# Substitutions in a minibinder against a 4Fe-4S binding domain protein

The target was a 4Fe-4S binding domain protein from Bacillota, possibly a single domain of the full protein.

Target sequence: MSLLSKRYAFLVHTDRCIACNACEIACKNFYQQEASVHWRKVYYMQEKDLPQPCRVSVSLACNHCDAPSCMKACPTSAYSKRDDGIVMHDQDRCIGCKLCMMACPYRVPCFDKTLGKVSKCEMCAERLDNGEAPICVKSCPVEALEIIDLSTPQNAAYRDTLPGLPPTDMTHPSTRFIEAKMGKQNWRETK

Starting binder, 65 residues: SLRRLVERLYMRMLRMYMYWVHYGPFTRRQKRAHHRLIRRIIRLAKLDPEFDHMIKILRAVRRKV

The target's site combined helical residues (Ser69, Lys72, Ala73, Leu99, Met102, Ala103 and Met170) with two loop stretches, Cys74 to Thr76 and Ile95 to Cys97. The binder met it with helices 1 and 3. All structures and outcomes here were computed predictions, untested by experiment. Each step modified the best design so far, called the parent.

## The periphery and the two contact helices

Step 1 made H35K and L47K in helix 2 and R62Y in helix 3, and predicted binding went up. None of these positions touched the target consistently before or after, while the binder's Lys64 stopped packing against target Lys72 and Cys74. The contacts did not explain the gain. All three substitutions were carried forward.

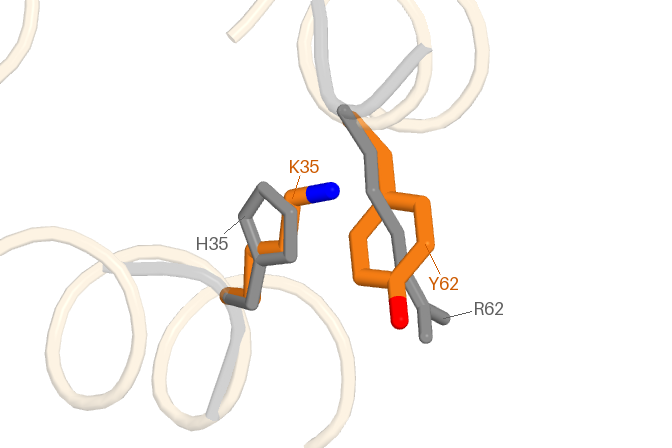
H35K and R62Y, with old side chains gray and new ones orange; target residues, blue in other close-ups, were too distant to draw. Each close-up shows one of several predicted models, with close polar atoms joined by dashes; the description keeps to bonds found in a majority of the models.

Step 2, Y17I with V21H and I57L, greatly impaired predicted binding. In the parent, Tyr17 hydrogen-bonded to the backbone of target Ala73 and lay against Ala73 and Leu99. Binder Val21 nestled among target Ser69, Lys72 and Ala73, and binder Ile57 touched target Cys97. The variant could not be placed reliably and was dropped.

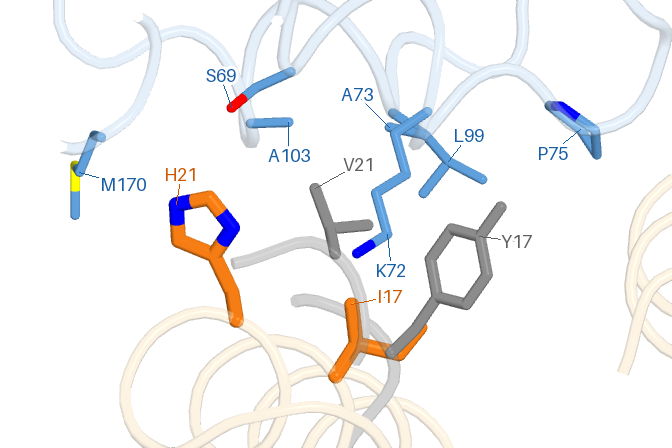
V21H and Y17I, overlaid on the parent's pose, near target Ser69, Lys72, Ala73 and Leu99.

The Y23S, K56A and K64P variant of step 3 was predicted to keep about the parent's affinity. Binder position 23 had no lasting contact either way, and Ala56 only grazed target Ile95, where lysine had packed. Pro64 still touched target Pro75 but lost the hydrogen bond to the Cys74 backbone, suggesting that this bond was dispensable. The parent was retained.

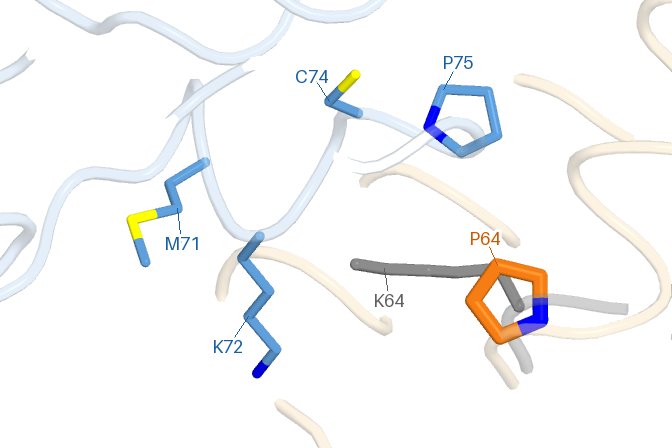
K64P beside target Met71, Lys72, Cys74 and Pro75.

What F51L did in step 4 was leave predicted binding essentially as it was. Neither side chain at this binder loop position engaged the target steadily, which fitted the result. It was not adopted.

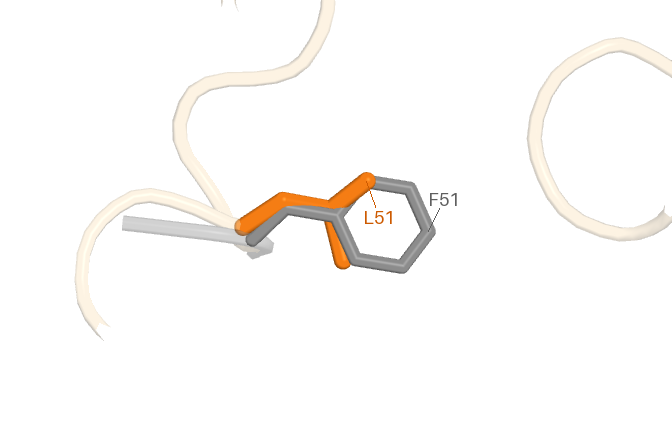
F51L, with no target residue near enough to draw.

When step 5 made V21T, Y23Q and K64L, predicted binding fell sharply, and the variant, lacking a dependable pose, was discarded. Binder positions 23 and 64 had already tolerated change, so suspicion fell on Val21. Threonine has valine's shape but trades a methyl for a hydroxyl, which may have been costly to bury against target Ala73.

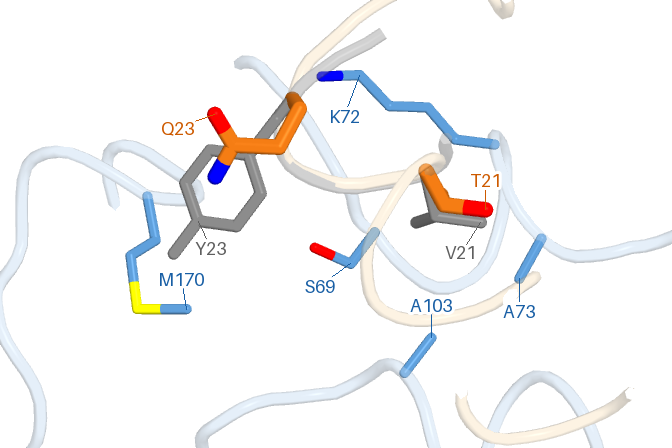
V21T and Y23Q, with target Ser69, Lys72, Ala73, Ala103 and Met170.

Step 6 combined Y17I, I57L and A60L, which severely impaired modelled binding. No trustworthy pose emerged, and the parent stayed. Isoleucine could not supply the side-chain hydrogen bond of binder Tyr17, and leucine may have crowded target Pro75, where the small Ala60 had fitted. Their effects could not be separated.

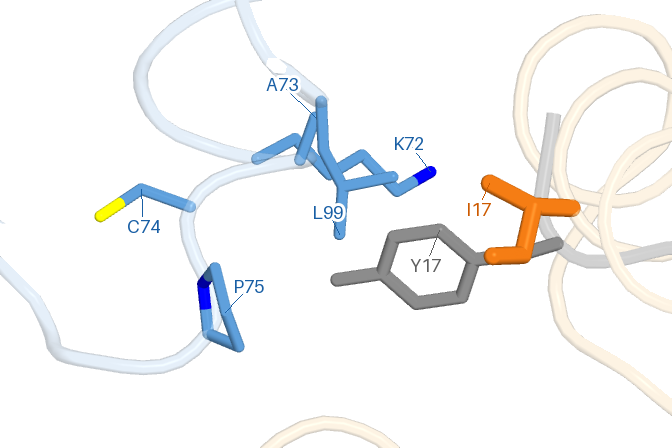
Y17I, overlaid on the parent's pose, near target Lys72, Ala73, Pro75 and Leu99.

The Y17K, W20F and I57L variant of step 7 was expected to lose affinity. Its placement was uncertain, and it was set aside. Binder Trp20 had rested on target Lys72, and a smaller ring might have covered it less well. Lysine at 17 would also have brought a charge near the target's nonpolar Leu99.

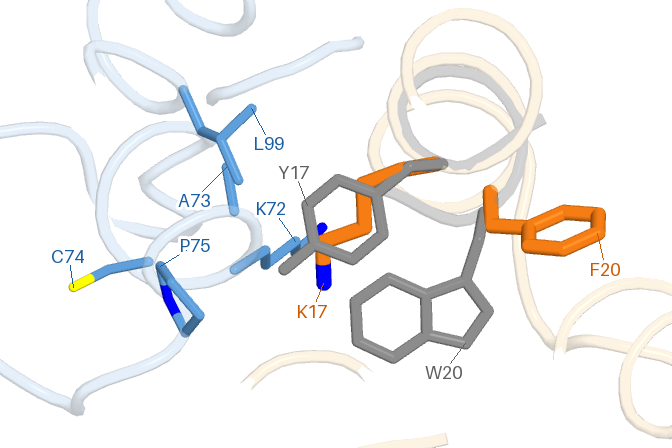
Y17K and W20F, with target Lys72, Ala73, Pro75 and Leu99.

## Around target Ile95, Ala103 and Lys72

What H53L and I57F did in step 8 was weaken predicted binding drastically. The parent's His53 had hydrogen-bonded to the backbone of target Ile95, which a leucine side chain cannot do, and phenylalanine may have been too bulky beside target Cys97. Without a reliable pose, both explanations remained inferences. Neither substitution was kept.

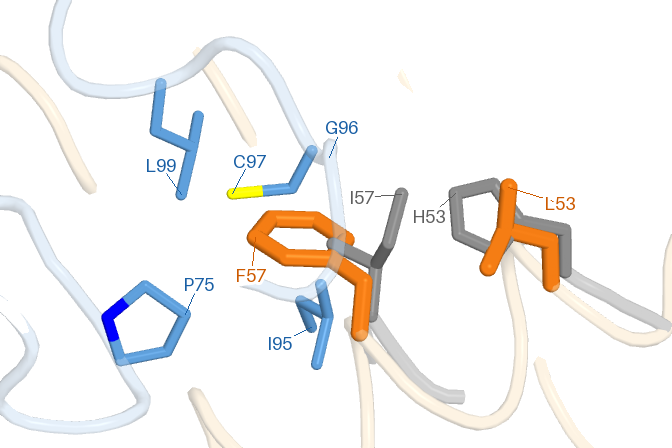
I57F and H53L near target Ile95, Gly96 and Cys97.

With M18I and H22Y in step 9, computed binding went down. Binder Met18 had spanned target Leu99, Met102 and Ala103, while binder His22 touched Ala103 and Met170 and hydrogen-bonded to the Ala103 backbone. A branched isoleucine or a longer tyrosine might have fitted poorly, but the pose was too uncertain to tell. The parent stood.

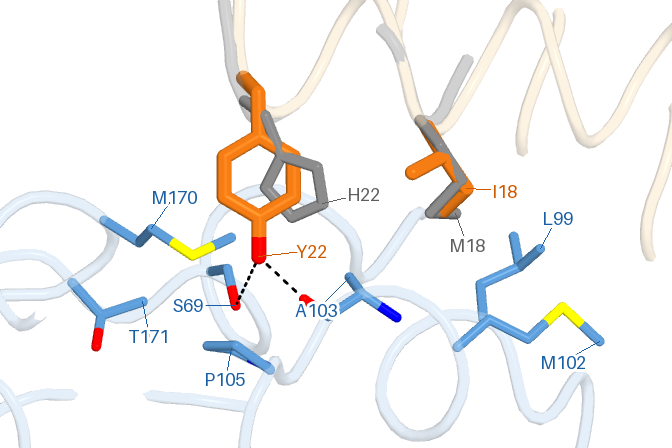
H22Y and M18I facing target Leu99, Met102, Ala103 and Met170.

Step 10 paired W20Y with K64M and improved predicted binding. Binder Tyr20 only brushed target Lys72, giving up tryptophan's packing and a backbone hydrogen bond. Binder Met64 stayed against target Pro75 but lost lysine's bond to Cys74. An uncharged side chain may have suited the proline ring, though the contacts showed no obvious gain. Both substitutions entered the new parent.

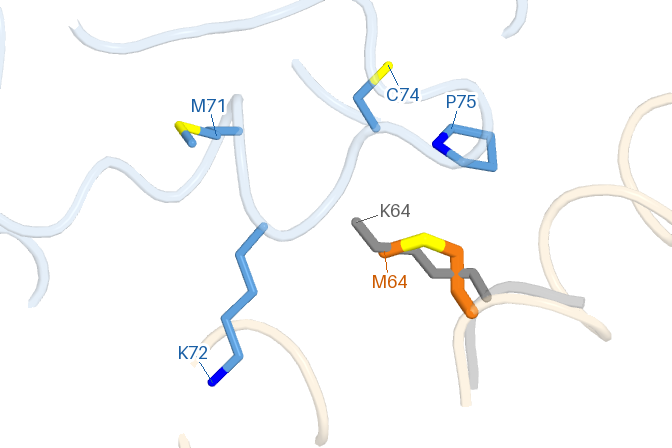
K64M beside target Met71, Lys72, Cys74 and Pro75.

## The surface from target Ser69 to Pro75

The Y17T and V21Y variant of step 11 was predicted to lose much of its affinity, and it was rejected with its pose unresolved. Threonine was probably too short to reach the backbone of target Ala73, while tyrosine may have overfilled valine's place beside target Ser69 and Lys72.

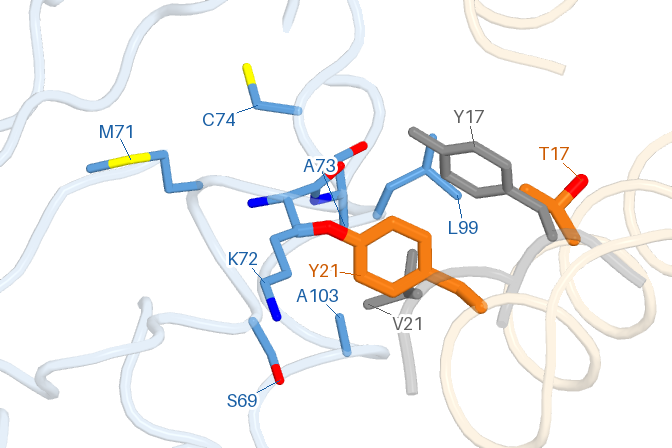
V21Y and Y17T, with target Ser69, Lys72, Ala73 and Leu99.

Step 12 brought together Y17V, V21I and I57L, strongly impairing predicted binding. No clear pose emerged, and the parent remained. Two substitutions were conservative, but valine at binder position 17 removed both ring and hydroxyl. As before, I57L accompanied the loss of Tyr17, so its own effect was unknown.

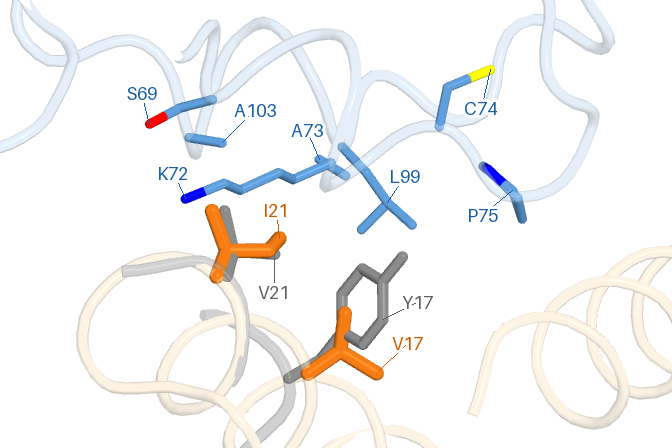
V21I and Y17V near target Ser69, Lys72, Ala73 and Leu99.

When step 13 made Y20S and A60I, predicted binding dropped steeply, and the variant, with no credible placement, went no further. Because binder Tyr20 had hardly touched the target, crowding of target Pro75 by isoleucine seemed the likelier cause, though serine could also have destabilized helix 1.

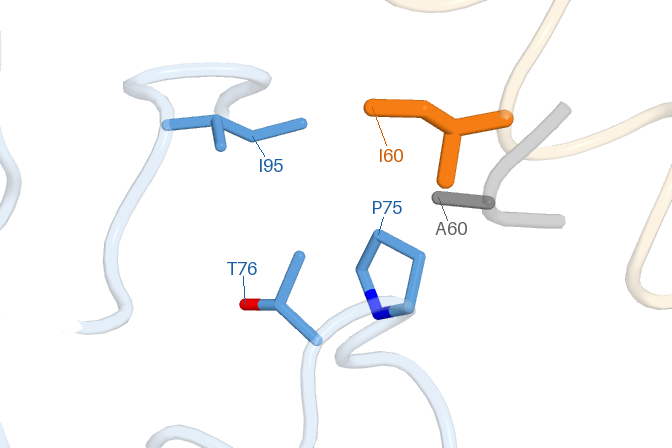
A60I beside target Pro75, Thr76 and Ile95.

Step 14 tested V21M alone, which impaired modelled binding. Methionine kept the contacts with target Lys72 and Ala73, including the backbone hydrogen bond, but lost Ser69. Binder His22 also lost its packing and hydrogen bond with target Ala103, suggesting that the longer side chain disturbed its neighbour's seating. Val21 was retained.

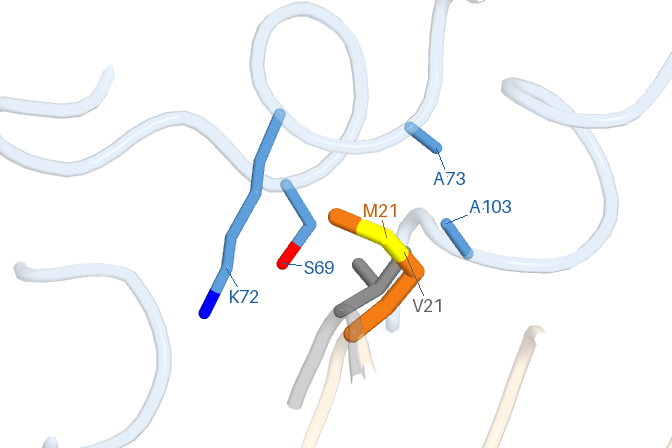
V21M among target Ser69, Lys72, Ala73 and Ala103.

## Target Met102, Leu99 and their neighbours

The L14Q variant of step 15 was predicted to gain substantially in affinity. Like leucine, glutamine at this helix 1 position lay against target Met102, and no new hydrogen bond to the target appeared. Its methylenes may have preserved the packing while its amide faced water, but the contacts did not account for so large a gain. It became the parent.

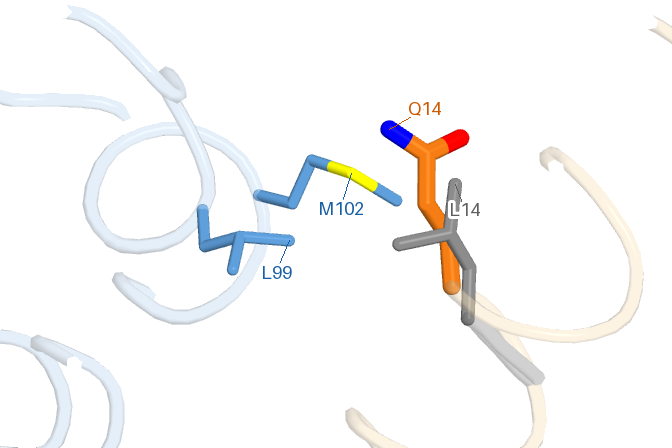
L14Q beside target Leu99 and Met102.

What Y17W, M18F and K56R did in step 16 was greatly weaken predicted binding. Binder Trp17 kept tyrosine's contacts, and Arg56 packed against target Ile95, which lysine by then only skimmed. Binder Phe18, however, lost methionine's contact with target Leu99. That loss or the bulk of the new rings might have been responsible. None was carried forward.

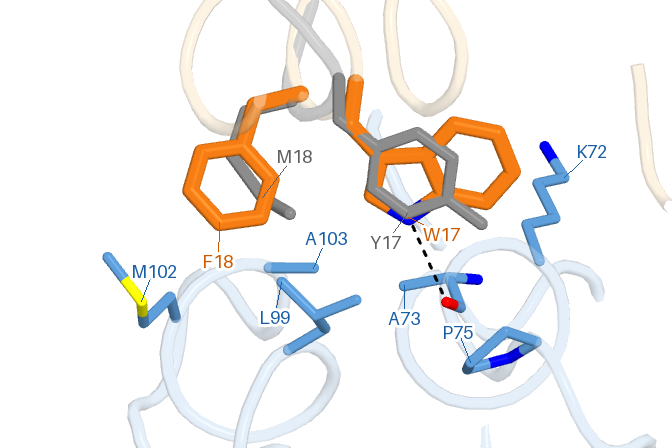
Y17W and M18F, with target Ala73, Leu99, Met102 and Ala103.

With Y17Q, A60L and V61A in step 17, computed binding fell a long way. The substitutions removed the binder's ring from target Ala73 and Leu99, and resized two side chains that had lain against target Pro75. Either patch might have suffered, but no reliable pose showed which. The parent was kept.

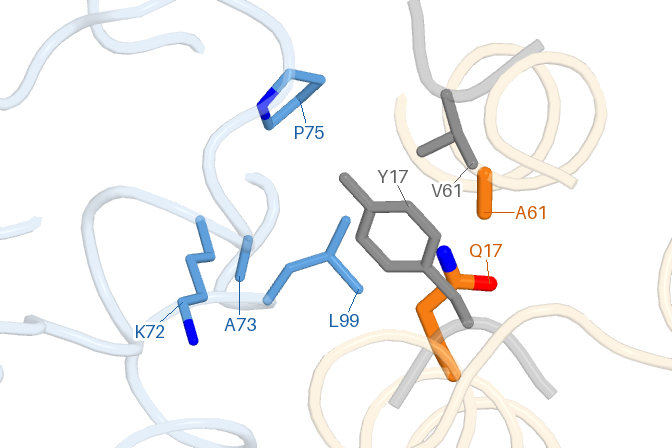
Y17Q and V61A near target Lys72, Ala73, Pro75 and Leu99.

## The whole interface

The best design came from step 15 and carried L14Q, W20Y, H35K, L47K, R62Y and K64M. It was predicted to bind far better than the starting design, with a confidently modelled interface.

Final sequence: SLRRLVERLYMRMQRMYMYYVHYGPFTRRQKRAHKRLIRRIIRLAKKDPEFDHMIKILRAVYRMV

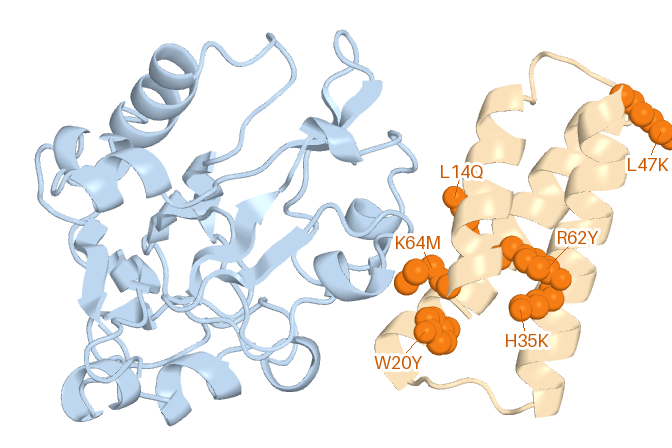
The final complex, with the target pale blue, the binder pale orange and side chains that differ from the start as orange spheres.

On binder helix 1, the predictions favored tyrosine at 17 to reach target Leu99 and the Ala73 backbone, and compact valine at 21 against target Ser69, Lys72 and Ala73. They also favored flexible methionine at 18 across target Leu99, Met102 and Ala103, histidine at 22 for the Ala103 backbone, and glutamine at 14 beside Met102. On helix 3, they favored His53 bonding to the target's Ile95 backbone, Ile57 against target Ile95 and Cys97, and small Ala60 with nonpolar Val61 and Met64 around target Pro75.

Of these preferences, only Gln14 over leucine and Val21 over methionine were isolated by single substitutions. Binder positions 23, 51, 56 and 64 appeared more tolerant. The predictions argued against combinations that replaced Tyr17 or Val21, enlarged Ala60, or changed Met18, His22, His53 or Ile57, even where the new side chain was chemically similar.